The target is a DUF4279 domain-containing protein from Hymenobacter, possibly just one domain of it. Every structure and binding effect described here comes from prediction, not measurement.

Target sequence: MRNNHVEVSLEIRDFDDISLEELSAILGMQPSKVYRKGEKVSSNFAIKSPINRWLIHAYADQKLLPDFEEQMDTLLAIVKARQEAFISLCHRYTCEIKCAVHVYFRNGESIPSVHLESRHRDLLHLLRAEFDVDIYCFSKQPSKLRG

Starting binder: DDDENGATLVVEYDPATDTFTIKQINGVDVELEFARNESDAEIRRKLRQLLIAVFGLDSDDARIIAAAILKQLNKLR

Predicted starting complex, target first:
């Protein structure tokens, strides 16, 4: 039913001398998602974002989620179109490319691969970006929940 | 100030195994076990997975919420 997939994003964070709107204006593009320092992250929690975060989802425009390498190529194209602005912001603030791998046991699919080609490593270097991979394994563990 | 920026947790401690078990988050029954010496990264990953699976958070929200909950848990251990 659910498919194994990856979600790749680029995040710029820890800017407090410019607003989210100013960062968007510098890049000439709208983000996929933002977090404003001091605002609630989710209606379910009283937790507020401790910092500003500005995100691009490499998968936002697609019905079928592309693989990791295709999403990285999407980010590469976005950055290249606005290269000097991305470099300026990412060198001044914290920049990270994040990959969330969603694995659903029982769907019969192989686990998605995460592979950085040379051009992808060059992108990380160009931006001085951190790279992070989260792997989420969704099991059928409702027997561990009380209720 | 910072203690008001968190989740309501019910946590049990087992001294025989030196482990903690989160039993409730914001009144929702859960079951997440971690050892006192378990790395922050592993506990954060378990929290993110639980938040996505049980609370329906997207992965972006889960990263922030898990980090905040981990700060609360680190005061216990």
């Amino acid at each position: 039913m659910r498919n194994n997939h990856v979600e790749v994003s680029l995040e710029i964070r820890d800017f407090d001398d410019i607003s989210l709107e100013e960062l968007s204006a510098i890049l000439g593009m709208q983000p996929s998602k933002v977090y404003r320092k001091g605002e609630k992250v989710s209606s379910n929690f009283a937790i507020k974002s401790p910092i500003n975060r500005w995100l691009i989802h490499a998968y936002a425009d697609q019905k079928l989620l592309p693989d990791f390498e295709e999403q990285m190529d999407t980010l590469l194209a976005i950055v290249k179109a606005r290269q000097e602005a991305f470099i300026s912001l990412c060198h001044r603030y914290t920049c990270e490319i994040k990959c969330a791998v969603h694995v659903y046991f029982r769907n019969g699919e192989s686990i998605p691969s995460v592979h950085l080609e040379s051009r992808h490593r060059d992108l990380l270097h160009l931006l001085r970006a951190e790279f992070d991979v989260d792997i989420y394994c969704f099991s059928k563990q409702p027997s561990k929940l009380r209720g | 100030d910072d203690d008001e920026n968190g989740a309501t947790l019910v946590v049990e401690y087992d001294p025989a195994t030196d482990t903690f078990t989160i039993k409730q988050i914001n009144g929702v029954d859960v079951e997440l076990e971690f050892a006192r010496n378990e790395s922050d990264a592993e506990i954060r990953r378990k929290l993110r997975q639980l938040l996505i699976a049980v609370f329906g958070l997207d992965s972006d929200d889960a990263r922030i919420i898990a980090a905040a909950i981990l700060k609360q848990l680190n005061k216990l251990r």

The binder is a 77-residue minibinder. Its first helix lies against the target's strand residues D134 to F138. Its second helix and the preceding loop set D58, D60, D61 and R63 among charged and polar target side chains. A target loop bearing V41, F45 and I47 meets nonpolar binder residues, including I25, L51, F55 and I65.

In the first round, binder D60 makes a salt bridge to target K98 and a hydrogen bond to H57, while binder D61 pairs with target K33 and hydrogen-bonds to Y35. Does D60H+D61F give better predicted affinity than the starting design?

No, much poorer. The binder shifts, leaving H60 against target R53 and F61 against Y35, V41, I47 and S49. The new packing probably cannot replace the lost charge pairs.

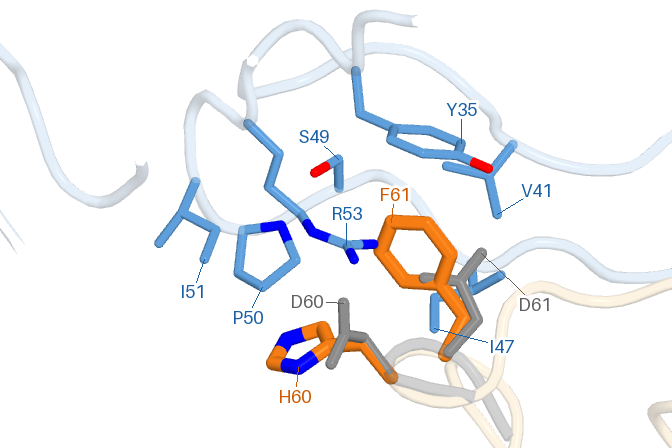
D60H+D61F with the old binder laid onto the new pose, showing old side chains in gray, new ones in orange, and target residues including Y35, V41 and R53 in blue. The close-ups each come from a single predicted structure, whose polar contacts are dashed; the text goes by what most predictions agree on, which may be fewer bonds.

Binder D61, in the second helix, also rests on target V41. Should D61Y alone be considered a predicted gain-of-binding variant?

No, it is predicted to lose a great deal of binding. The model cannot place this binder reliably, so its contacts are unknown. A small, charged side chain seems to matter beside target K33 and Y35.

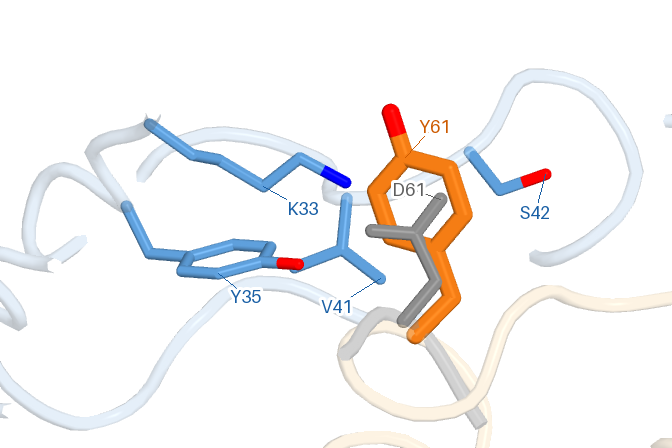
D61Y near target K33, Y35, V41 and S42.

Binder V28, in a loop, has no lasting target contact, while R48, in the first helix, pairs with target D134 and lies against Y136. True or false: V28K+R48E is predicted to bind less tightly than the starting design.

False; it is predicted to bind more tightly and becomes the best design so far. E48 hydrogen-bonds to target Y136 but puts its negative charge near D134, and K28 finds no steady partner. The contacts do not readily explain the gain, and neither edit can be credited alone.

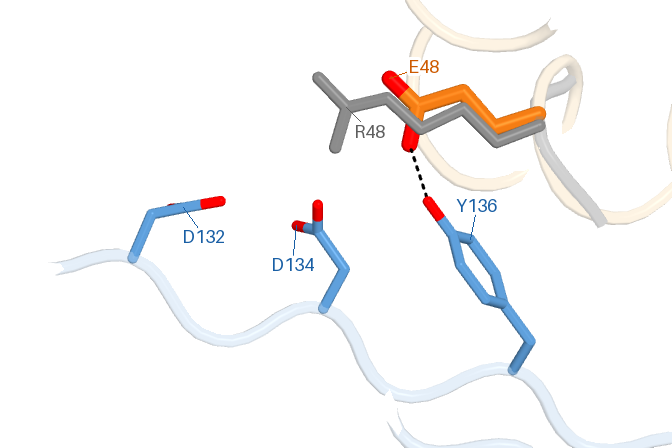
R48E near target D132, D134 and Y136.

Binder E4 only grazes target A46, and D61 still holds K33 and Y35. Could you check whether E4I+D61A gives the target a stronger predicted partner than the best design so far?

No, a far weaker one. I4 settles on target A46, and A61 keeps the backbone hydrogen bond to Y35, but the aspartate's side-chain bonds vanish. Since alanine adds no bulk, the missing carboxylate is the likelier culprit.

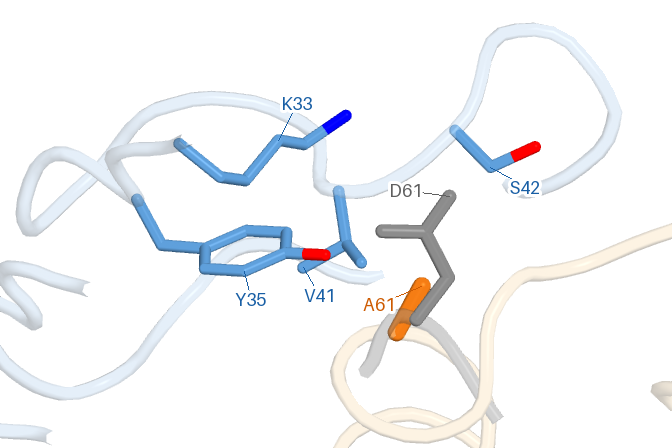
D61A near target K33, Y35, V41 and S42.

Binder F55 rests on target F45, and binder I64 nestles against target Y35, V41 and R53. Does F55R+I64V improve predicted affinity?

No, it is poorer. R55 still meets target F45, but the shorter V64 no longer reaches R53. Losing an aromatic pairing or loosening the packing could each be responsible.

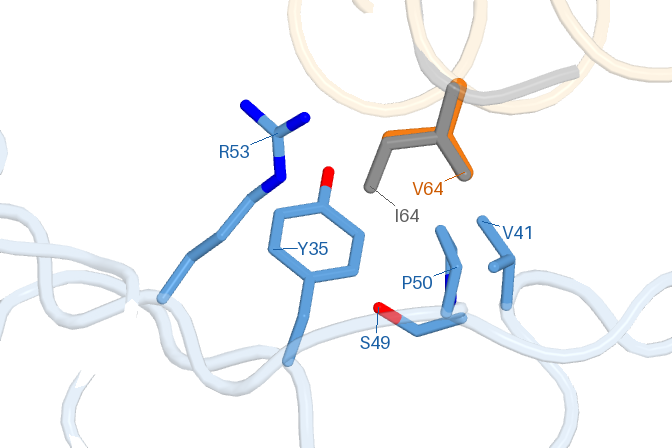
I64V near target Y35, V41 and R53.

Binder S59, at the start of the second helix, brushes target E7, A100 and Y136. Should S59V count as a predicted gain in binding?

No, the modelled effect is neutral, and S59 stays. Valine leans on target A100 and Y136, so there appears to be room for a small nonpolar group but little reward.

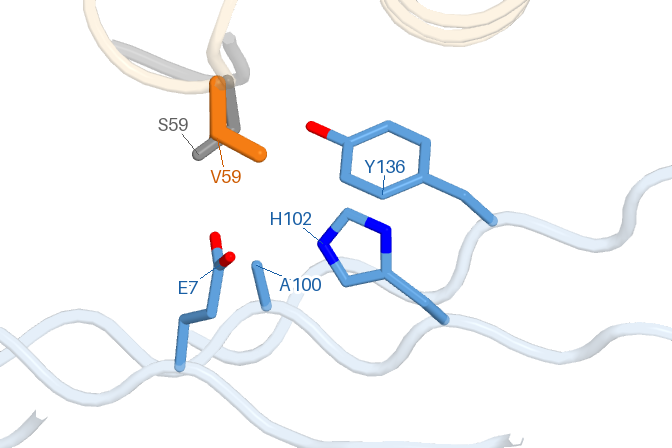
S59V near target E7, A100, H102 and Y136.

Binder G56 lies in the loop between the helices, without a regular target partner. True or false: G56A is expected to bind less tightly than the best design so far.

False; predicted binding is roughly equal, and the edit is not kept. Alanine also stays clear of the target, which probably explains the indifference.

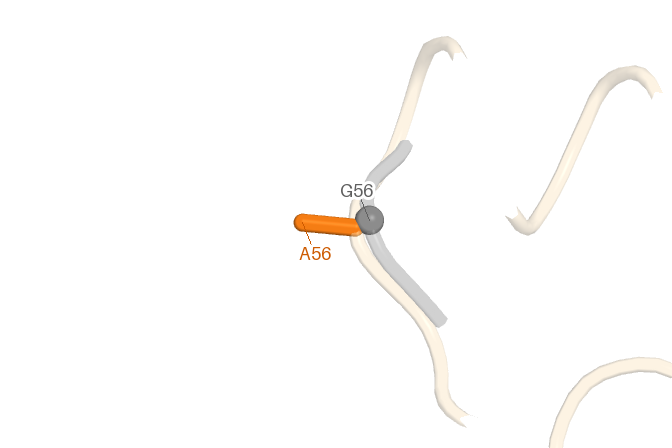
G56A, with no target residue close enough to draw.

In the binder's first helix, R45 skims target Y136 and A53 touches target F138. Could you check whether R45Y+A53W makes a stronger predicted partner?

No, an equivalent one, so neither edit is adopted. Y45 lies against target Y136 and hydrogen-bonds to the I135 backbone, while W53 spans Y104 and F138. Binder Q49 loses its hold on Y136, which may offset the additions.

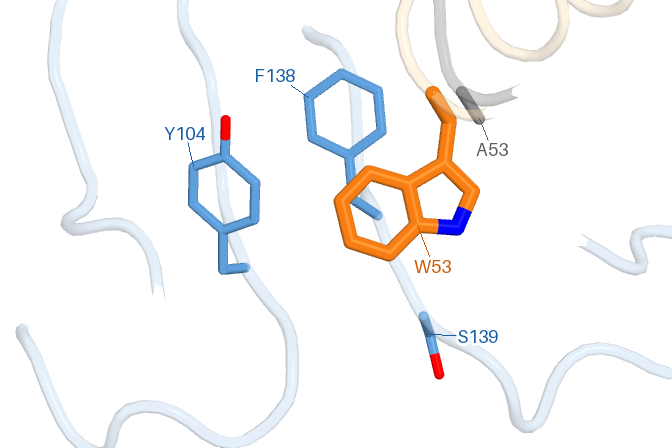
A53W near target Y104, F138 and S139.

Binder D58 forms a salt bridge with target K33, and binder R63 forms one with target D134 while lying close to positively charged K98. Does D58Y+R63Q give better predicted affinity?

No, poorer. Y58 has no stable contact, and Q63 hydrogen-bonds to target K98, D134 and Y136. Neutral groups seem inadequate substitutes for the charge pairs, though the two edits cannot be separated.

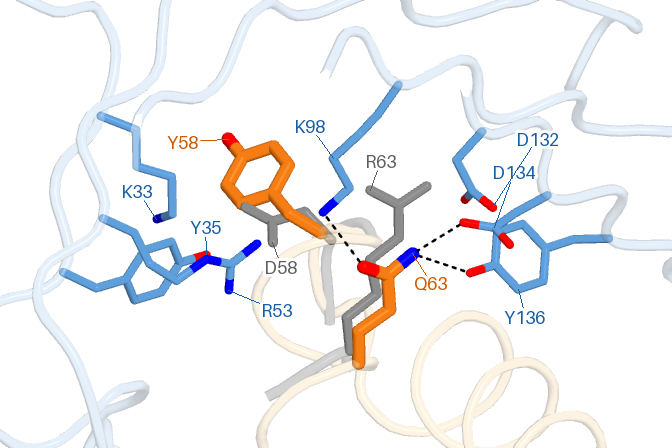
D58Y+R63Q near target K33, K98, D134 and Y136.

Binder I52 sits against target Y136 and F138, and binder F55 against target F45. Should I52V+F55A be considered a predicted gain-of-binding variant?

No, the predicted loss is large. V52 retains both partners, but A55 no longer holds F45. That makes the missing ring the more likely cause, consistent with the earlier round containing F55R.

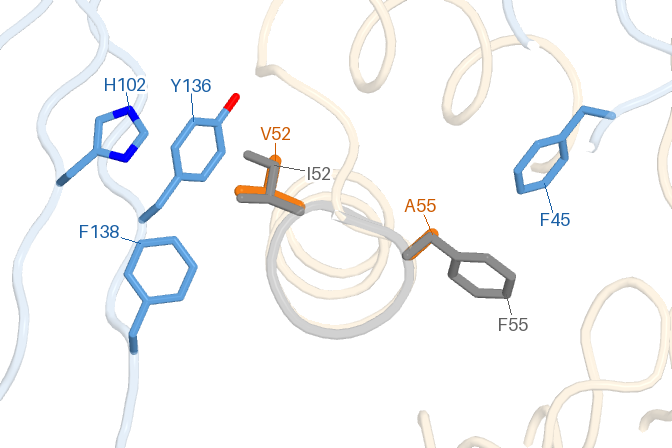
I52V+F55A near target F45, Y136 and F138.

Binder N26 touches target F45 and hydrogen-bonds to the N44 backbone, while binder Q49 bonds to the target's C137 backbone beside Y136 and F138. True or false: N26W+Q49Y is predicted to bind less tightly than the best design so far.

True, it is predicted to bind less tightly. W26 covers target F45 and I47, and Y49 reaches S139, P142 and L145. However, both original hydrogen bonds disappear, and binder A7, I25 and L51 come off F45, suggesting that the added bulk disrupts existing packing.

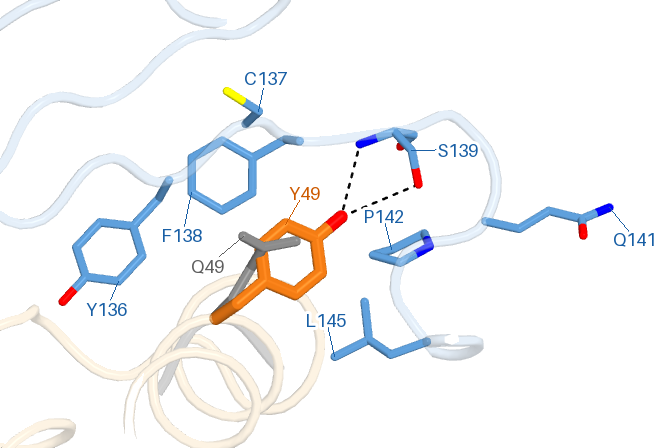
Q49Y near target C137, F138, S139, P142 and L145.

Binder E48 hydrogen-bonds to target Y136 beside negatively charged D134, and binder D61 engages target K33 and Y35. Could you check whether E48K+D61L makes a stronger predicted partner?

No, a much weaker one. K48 pairs with target D134, but binder R63 loses its own bridge there. L61 touches V41 and S42, abandoning K33 and Y35. The other replacements of D61 point to this as the main cost.

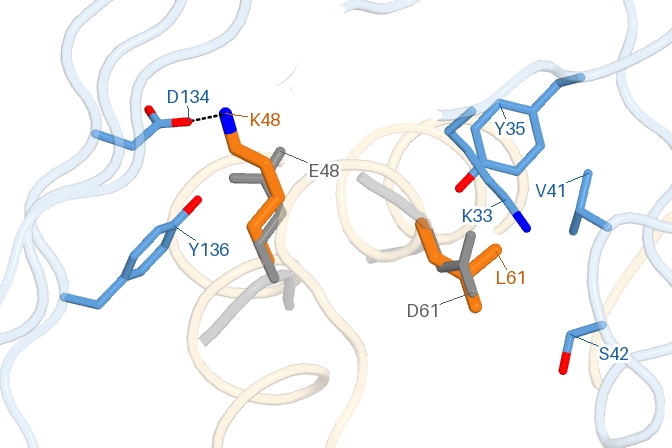
E48K+D61L near target K33, Y35, D134 and Y136.

Binder G6, in the opening loop, lightly touches target A46 and I47, and A68, in the second helix, rests on I47. Does G6Q+A68G give better predicted affinity?

Yes, better, and both edits are carried forward. Q6 and G68 make only glancing contact, while binder N5 now lies against target K48. A subtle resettling along the target loop is possible, but the contacts offer no clear explanation.

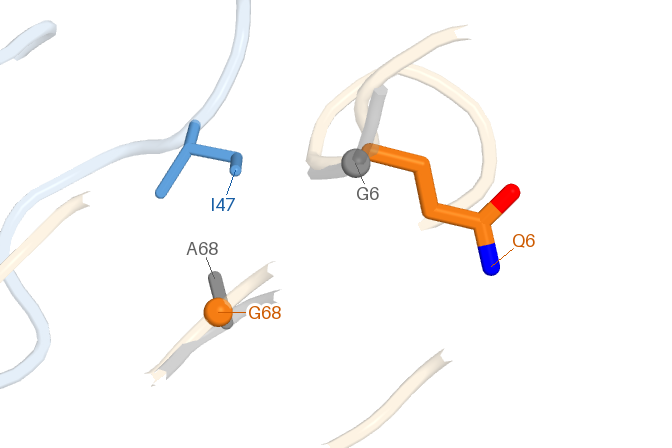
G6Q+A68G near target I47.

Binder R63 pairs with target D134 next to K98, and binder I64 fits against target Y35, V41 and R53. Should R63K+I64E count as a predicted gain in binding?

No, it loses predicted binding. K63 bridges to target D132 and D134, and E64 to R53, but binder D60 loses packing with L55, and D61 with Y35. Partly burying a charge at position 64 may cost more than its salt bridge returns.

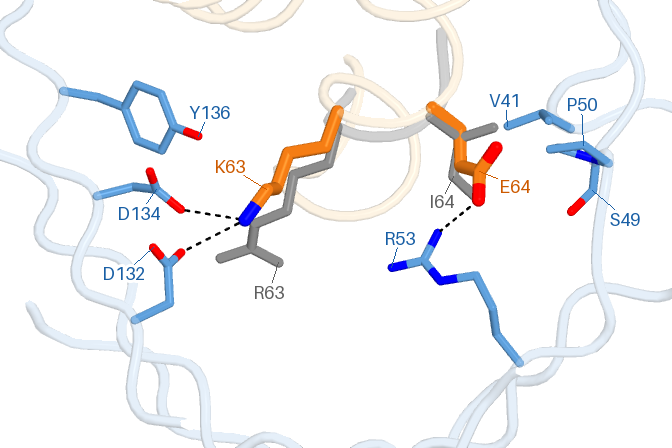
R63K+I64E near target V41, R53, D132 and D134.

Binder D60 lies against target K33, Y35 and L55 and hydrogen-bonds to H57. True or false: D60E is expected to bind less tightly than the best design so far.

False; predicted binding is about equal, and D60 remains. Glutamate keeps the bond to target H57, adds one to S9 and pairs with K33. The site apparently accepts either length of acidic side chain.

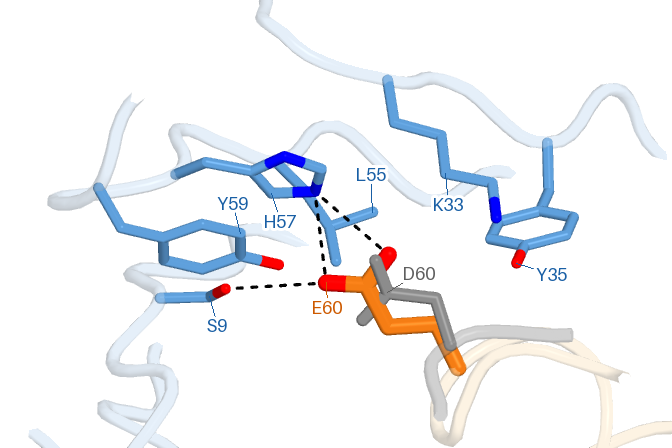
D60E near target S9, K33, Y35, L55 and H57.

Binder N26, in a loop, meets target F45 and the N44 backbone. Could you check whether N26D makes a stronger predicted partner?

Yes, a stronger one, and it is kept. D26 stays on target F45, adds A46 and hydrogen-bonds to the A46 backbone. Binder K28 now bonds to the N44 backbone, and A7 meets I47. Aspartate, similar in size to asparagine, probably lets the two loops fit more closely.

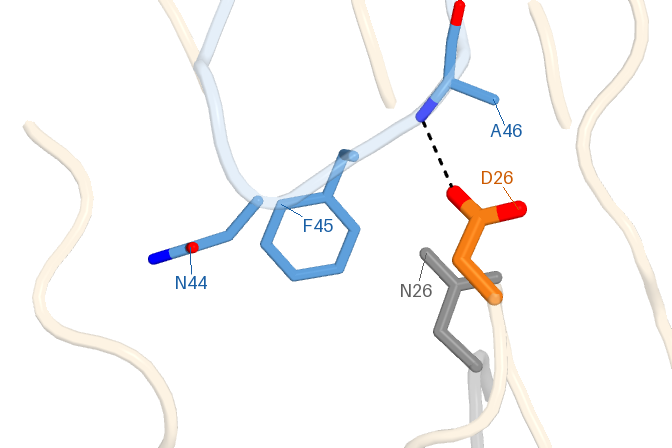
N26D near target N44, F45 and A46.

The best design overall carries G6Q+N26D+V28K+R48E+A68G. It is predicted to bind far better than the starting design, with a confidently modelled interface.

Final binder: DDDENQATLVVEYDPATDTFTIKQIDGKDVELEFARNESDAEIRRKLEQLLIAVFGLDSDDARIIAAGILKQLNKLR

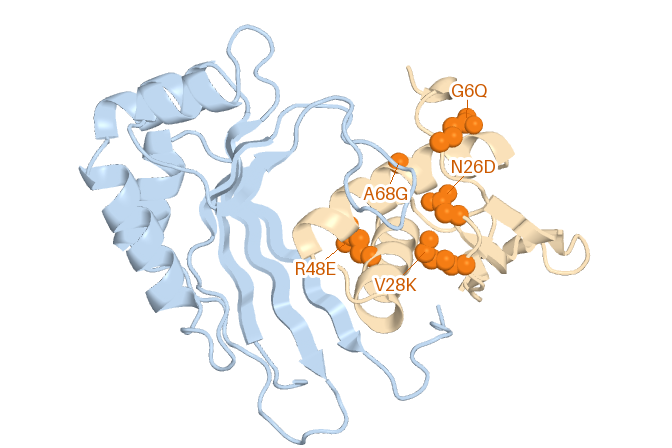
The whole final complex, with the target pale blue, the binder pale orange and side chains that differ from the start shown as orange spheres.

What does this target want from a binder? Most clearly, the predictions favor aspartate at binder position 61, facing target K33 and Y35: every variant replacing it fares far worse. They also favor keeping the surrounding charges, with D58, either acid at 60, and R63 facing target D134. Binder F55 against target F45 and I64 against Y35, V41 and R53 appear to supply useful nonpolar packing, although both are only altered alongside other edits. Along the target's N44 to A46 backbone, the predictions favor a compact D26, with K28 nearby. E48, Q6 and G68 belong to favorable pairs, but their individual value is unknown.

The predictions argue against trading charge pairs for nonpolar bulk, shrinking F55, or crowding positions 26 and 49 with large rings. Extra packing at binder positions 45, 53 and 59 brings no predicted benefit, and a new salt bridge alone is no assurance of a better design.